Nanobody mutations against a DsbA family protein

The target is a DsbA family protein from a Flavobacteriales bacterium.

Target sequence: MFQKLTLTLLLAMSFSWLQAQNPVIIYIGDPMCSWCYGFAPEISELKDALPDYEFKLVMGGLRPGGTETNKDLGEFLAHHWKDVEKRTNQPFNYDILKDESLVYDTEPACRAVVVARKMNPEIELDFFKAVQTAFYVDGANMRSVETFISIAQDFGLDTTEYKKLFESEDVRYETNADFQLSSEMGVRGFPSVVIRHDGQLFMVANGYTSSDDLIKTINKVVGSNE

Starting nanobody, numbered sequentially: QVQLVETGGGLVQAGGSLRLSCAASGNISSIIAMGWFRQAPGKQRELVAAITSGGATEYADSVKGRFTISRDNTKGSVYLQMNSLKPEDTAVYYCAALVSFSARLLLIYWGRGTQVTVSS

Predicted complex (target, then binder):
Amino acid sequence: MFQKLTLTLLLAMSFSWLQAQNPVIIYIGDPMCSWCYGFAPEISELKDALPDYEFKLVMGGLRPGGTETNKDLGEFLAHHWKDVEKRTNQPFNYDILKDESLVYDTEPACRAVVVARKMNPEIELDFFKAVQTAFYVDGANMRSVETFISIAQDFGLDTTEYKKLFESEDVRYETNADFQLSSEMGVRGFPSVVIRHDGQLFMVANGYTSSDDLIKTINKVVGSNE
Amino acid sequence: QVQLVETGGGLVQAGGSLRLSCAASGNISSIIAMGWFRQAPGKQRELVAAITSGGATEYADSVKGRFTISRDNTKGSVYLQMNSLKPEDTAVYYCAALVSFSARLLLIYWGRGTQVTVSS
């Protein structure tokens, strides 16, 4: 009965329905990507400026399973973070780069955001931004579930359920599915912004881009197809 | 990614018939529906016919009773039998595939199109 009813509902779907949908803004990023942290004000402004467009966040996976430490990356990241700070005025805690035991595996931070999405999709971007702040400002351990449980509590999420989902195979799979979706969309770096309009994907930003320039590009894409 | 190639277009007299074919390649297991659209000069592209992987069909009112869509899911092919053709059926016909890219994203892939010209 449920399978037959579900199949009947899918039969009501058509190409016309998909083409009639409002555009979807797709932001591809990683909470431990410094340019994504620099981009946080711009993507937030974009989302707020286009409230009728659906907004989706996709975890890109900058360094999933990464093994590099500050011994490997610290000098590169110090220069890189200074460039981001100069461009964006986002605050950085440079003491983080002095911790030689810190390992740059970005999968747990991505998975933390996917858990938040699964529990309440409305908070996903705000949760993503809270993870960025926990890392870049507070120097929190991005390989400890306790870091993410603390953030989840601040958002009013059930922390027992949060921990259960964080440790689940379902969320690990969904997180890796996000990484694969990013790659299949042709994303080669973060942050990236893609828009789905009229059933097709359009790359509107590959790298840091101001909210004003994003809006102009999106309006051109939407207007030229109408 | 999915690629679509149309064949079977051409010039035909009013009242005649044509059969369009569309071959899909790539990740064809992700296709949940296929269809035909057409675009006449100076007009917007419009749906002609669609068929789901389960066999349900949809037709534009202007072609009902004259056109029949069919599919071969194992080959990722879709066909459009066009009978009783009229000059107003003249257009470029595009194959389209509705693809479940993920549980979170649906996309439409397009062929390059095939010209159908119906002379009076």

All structures and changes in binding described here are predicted, not measured.

Step 1 is T52->Q in the binder's CDR2, where the threonine rests against target L11. Following this mutation, the binder is predicted to bind more tightly. Q52 only grazes target L10 and M13, while binder F101 picks up target M185, so the benefit may be indirect. This design becomes the parent.

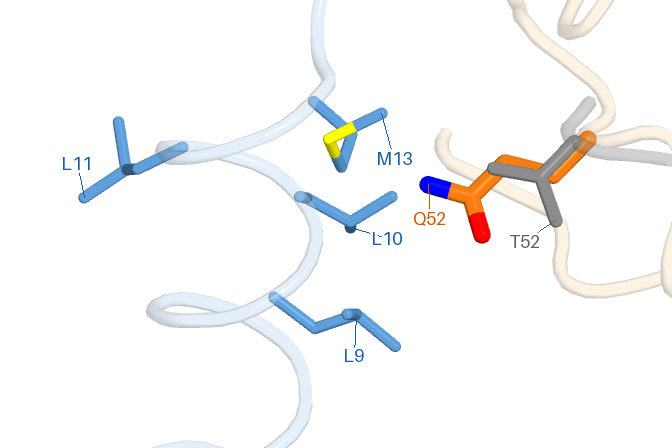
T52->Q near target L9, L10, L11 and M13, with the old side chain gray, the new one orange and target residues blue. Throughout, dashed lines are the polar contacts of just the one model drawn; only those that persist from model to model count as bonds in the text.

Step 2 is L98->T + I108->K in CDR3. L98 touches target S14 and F15; I108 contacts target F15, L18 and Q19 and pairs its backbone with G199. Judged against the parent, the pair confers greatly diminished predicted binding. No reliable pose emerges, possibly because both mutations put polar groups beside F15.

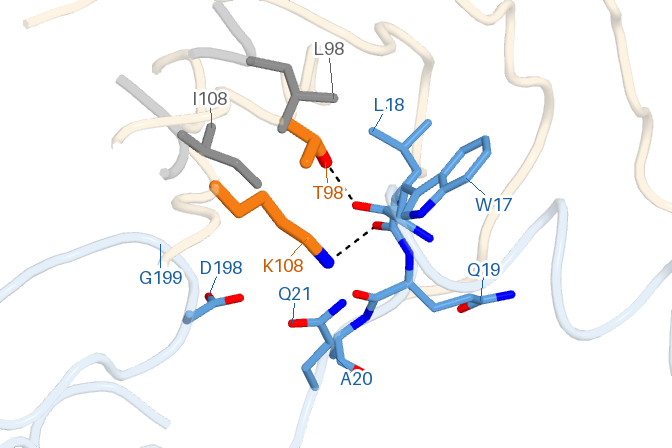
L98->T + I108->K, with target W17, L18, Q19 and G199.

Step 3 tries I108->Y alone, at the same contact with target F15, L18, Q19 and G199. In the prediction, the binder falls far short of the parent. Its placement is uncertain; the site may be too tight for a ring.

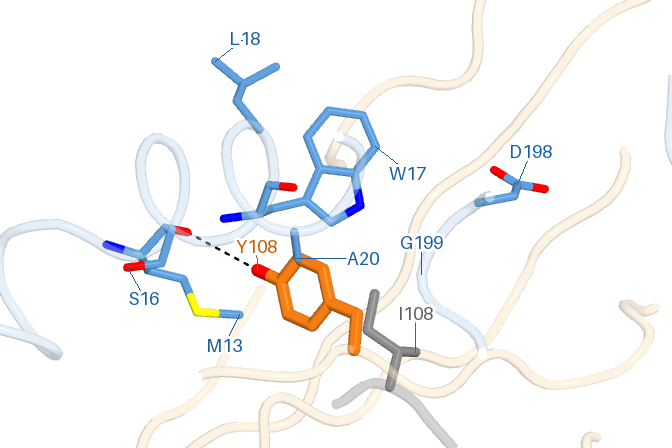
I108->Y, with target W17, L18 and G199.

Step 4 is M34->I + L106->D + I108->S. M34 brushes target F15, L106 touches target L18 and makes a backbone hydrogen bond to R196, and I108 sits as before. With these mutations, binding is expected to be much weaker. D106 keeps the hydrogen bond but loses L18, S108 makes only glancing contacts, and I34 has no steady partner. The pose shifts, and target W17 replaces F15 against binder F37, A96 and L98. Lost hydrophobic packing is a likely cause.

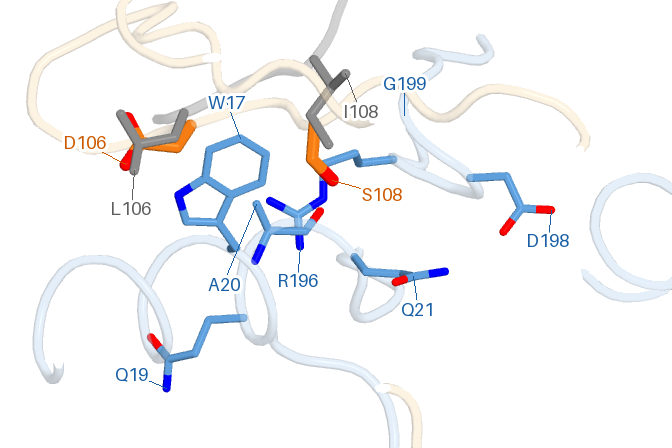
L106->D + I108->S, with target W17, R196 and G199.

Step 5 is L107->Y, replacing a CDR3 leucine that lies against target R196 and L201. Relative to the parent, it improves computed binding and is kept. Y107 retains only L201, but binder A33 gains target F15 and binder Q1 hydrogen-bonds to target E184. Other CDR3 contacts come and go, leaving the cause unclear.

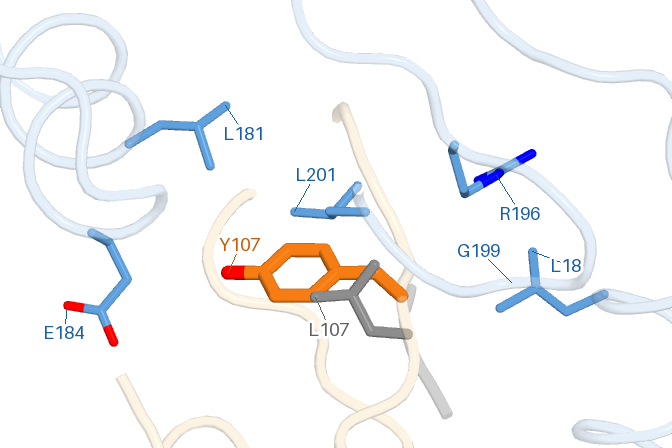
L107->Y, with target E184, R196 and L201.

Step 6 is A33->E in CDR1, where the alanine touches target F15. As modelled, the binder badly underperforms the parent. There is no dependable pose to explain why glutamate fares poorly in this background.

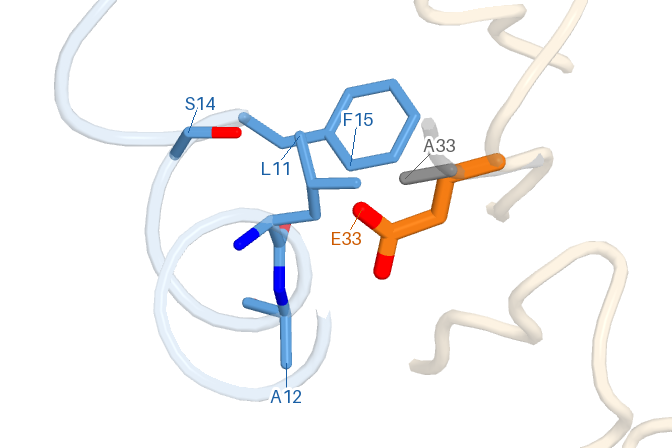
A33->E, with target S14 and F15.

Step 7 is L105->G + Y107->F. L105 contacts target I26 and K56, and Y107 contacts target L201. After these changes, the binder is predicted to bind far less tightly. It cannot be placed with confidence. Glycine removes a hydrophobic side chain and may loosen CDR3, though the two effects are not separated.

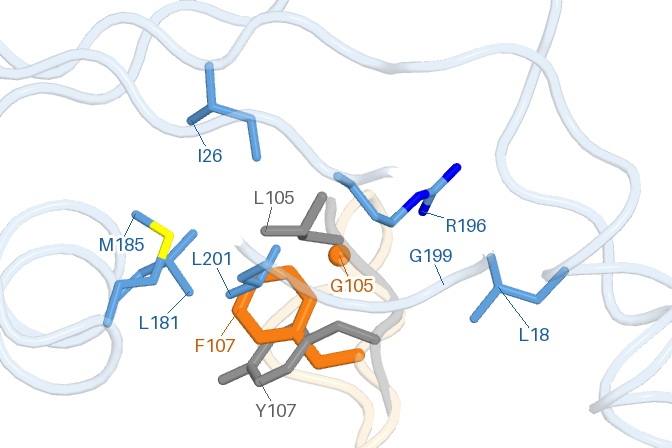
L105->G + Y107->F overlaid on the parent's pose, with target I26, R196 and L201.

Step 8 is Q52->M + L98->V. In this parent, Q52 hydrogen-bonds to the backbone of target L9, and L98 leans on target F15. Against the parent, the pair sharply reduces predicted binding. The pose is unresolved. Methionine cannot donate a side-chain hydrogen bond and valine has less reach, and either could matter.

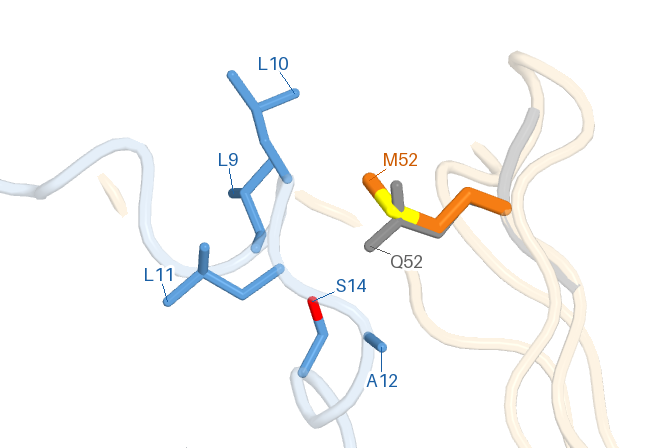
Q52->M overlaid on the parent's pose, with target L9, L10 and L11.

Step 9 is A33->E + Y107->L, changing the alanine on target F15 and reverting the tyrosine on target L201. The binder is predicted to outperform the parent, and both mutations carry forward. In a shifted pose, E33 lies against target S14 and F15 and hydrogen-bonds to the F15 backbone. Binder L107 regains target R196, and binder Q52 bonds to the backbone of target M13. Only residue 107 differs from step 6, so leucine there may permit a pose in which glutamate finds a partner.

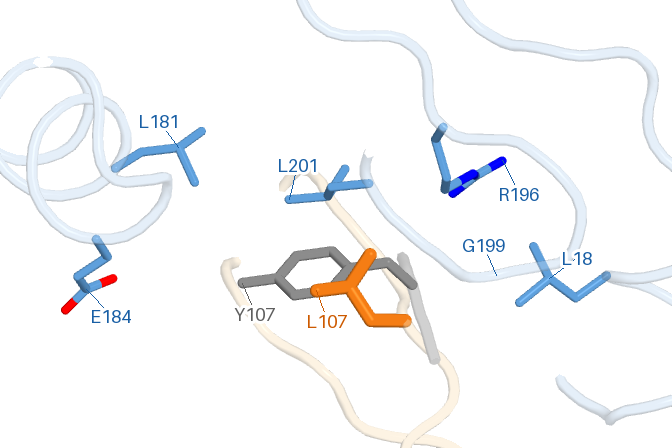
Y107->L, with target R196, G199 and L201.

Step 10 is L98->F, at a leucine now nestled among target M13, S14, F15 and L18. Following this mutation, much weaker binding is expected. No convincing pose is found, which suggests the ring is too bulky.

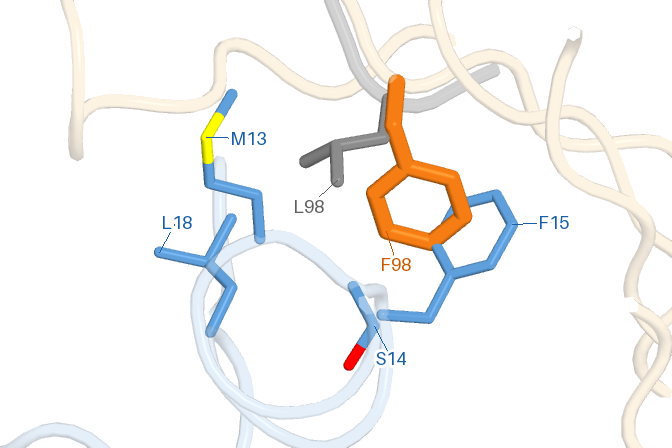
L98->F overlaid on the parent's pose, with target M13, S14, F15 and L18.

Step 11 is E58->T + L105->E. E58 in CDR2 hydrogen-bonds to target S16, and L105 contacts target I26, R196 and L201. Compared with the parent, the pair greatly diminishes modelled binding. T58 loses steady contact, while E105 forms salt bridges with target K56 and R196. These apparently cannot repay the lost packing and hydrogen bonds, including those from binder R104 and L106.

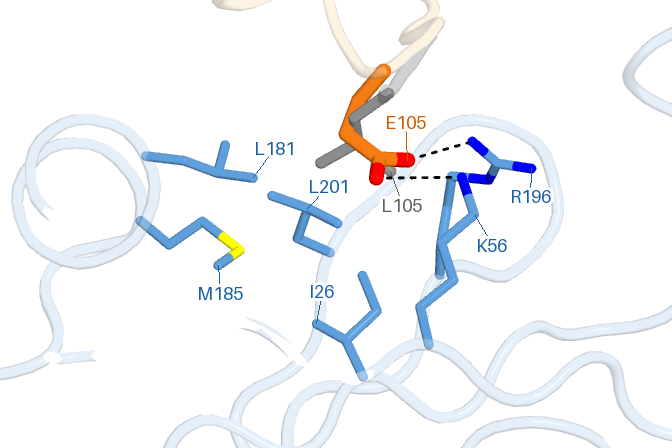
L105->E, with target I26, K56, R196 and L201.

Step 12 is F101->L + L106->P. F101 rests on target helix residues L181 and E184; L106 touches target W17 and L18 and bonds through its backbone to R196. The binder is predicted to perform about like the parent, which stays. L101 keeps L181, and P106 keeps the leucine's contacts and adds target M13. Both smaller hydrophobic residues seem to preserve enough packing.

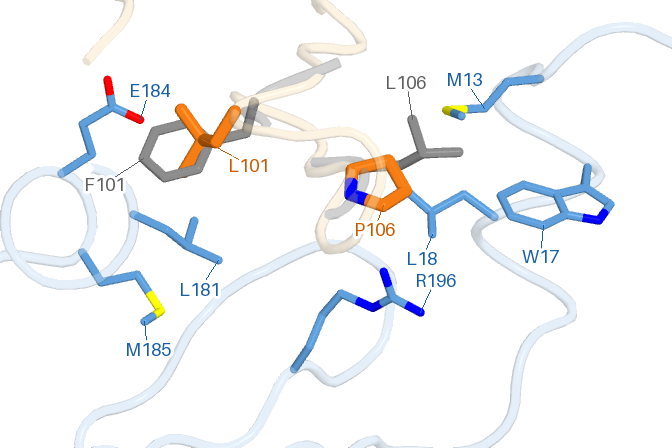
F101->L + L106->P, with target M13, W17, L18 and L181.

Step 13 is F101->K, again replacing the ring on target L181 and E184. With lysine, the binder is expected to bind far more weakly. K101 only skims both residues, and binder L105 slips off target I26. Hydrophobic cover for L181 seems to matter more than a positive charge near E184.

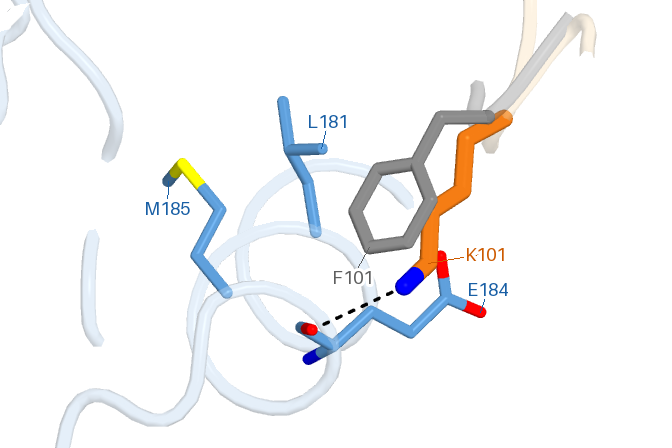
F101->K, with target L181, E184 and M185.

Step 14 is A96->L, at the base of CDR3 against target F15. Judged against the parent, it brings a large loss in predicted binding. The binder has no trustworthy placement, perhaps because leucine takes space that F15 needs.

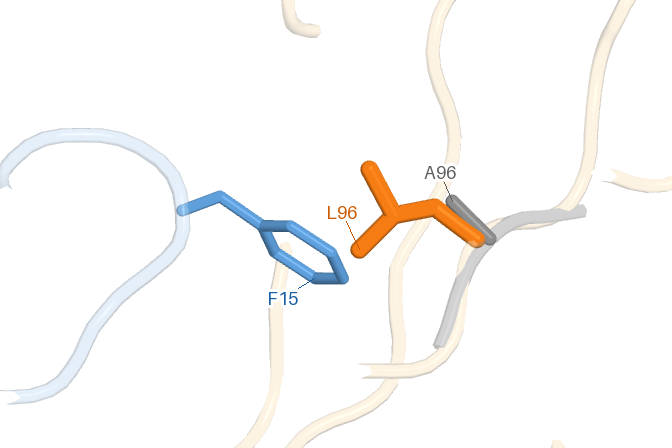
A96->L overlaid on the parent's pose, with target F15.

Step 15 is L98->I, at the contact with target M13, S14, F15 and L18. In the computation, the binder underperforms the parent. I98 loses M13, and binder E33 and Q52 lose their hydrogen bonds to the target backbone. Branching nearer the main chain may nudge this target segment out of position.

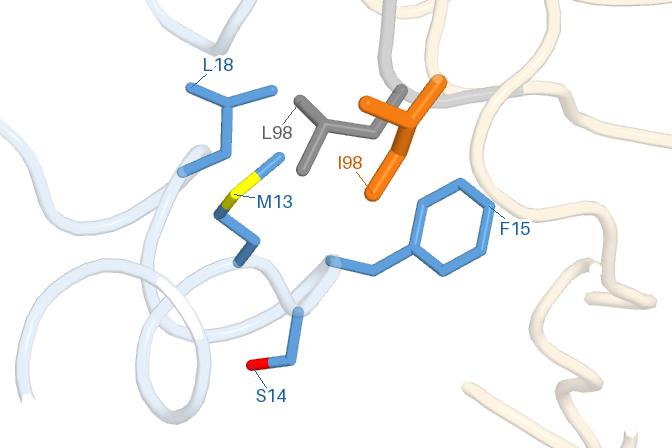
L98->I, with target M13, S14, F15 and L18.

Step 16 is S100->T + F101->L + L106->P. S100 has no steady partner, F101 touches target L181 and E184, and L106 meets target W17, L18 and R196. Following these mutations, the binder is predicted to bind more tightly, and all three are kept. T100 and P106 both contact target M13, L101 covers L181 and E184, and binder S102 gains hydrogen bonds to E184. Only T100 differs from step 12, so its added methyl group against M13 plausibly supplies the gain in this background.

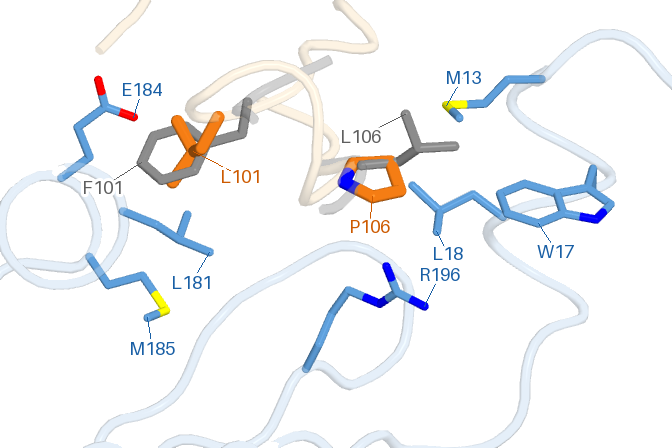
F101->L + L106->P, with target M13, W17, L181 and E184.

The best design comes from step 16 and carries A33->E + T52->Q + S100->T + F101->L + L106->P. Its predicted binding is far better than that of the start, and its interface is modelled with confidence.

Final sequence: QVQLVETGGGLVQAGGSLRLSCAASGNISSIIEMGWFRQAPGKQRELVAAIQSGGATEYADSVKGRFTISRDNTKGSVYLQMNSLKPEDTAVYYCAALVTLSARLPLIYWGRGTQVTVSS

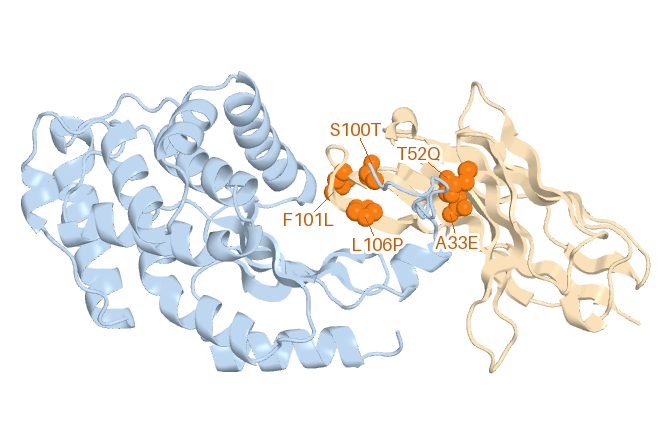
The final complex, with the target pale blue, the binder pale orange and side chains that differ from the start as orange spheres.

The predictions favor a close hydrophobic fit around target M13, F15 and L18. Binder F37, A50, A96, L98 and I108 surround F15, and shape matters: a small residue is preferred at 96, leucine over isoleucine or phenylalanine at 98, and isoleucine over tyrosine at 108. The compact binder residues T100 and P106 cover M13. Polar side chains suit positions that reach the target backbone, namely Q52 and E33, the latter with leucine rather than tyrosine at 107.

Across target I26, L181, M185 and L201, the predictions favor hydrophobic side chains at binder 101, 105 and 107, flanked by hydrogen bonds from binder S102 to target E184 and a salt bridge from binder R104 to target D178. They disfavor extra bulk at binder 96, 98 and 108, and every variant with a charge at 101, 105, 106 or 108 fares far worse, even when new salt bridges form.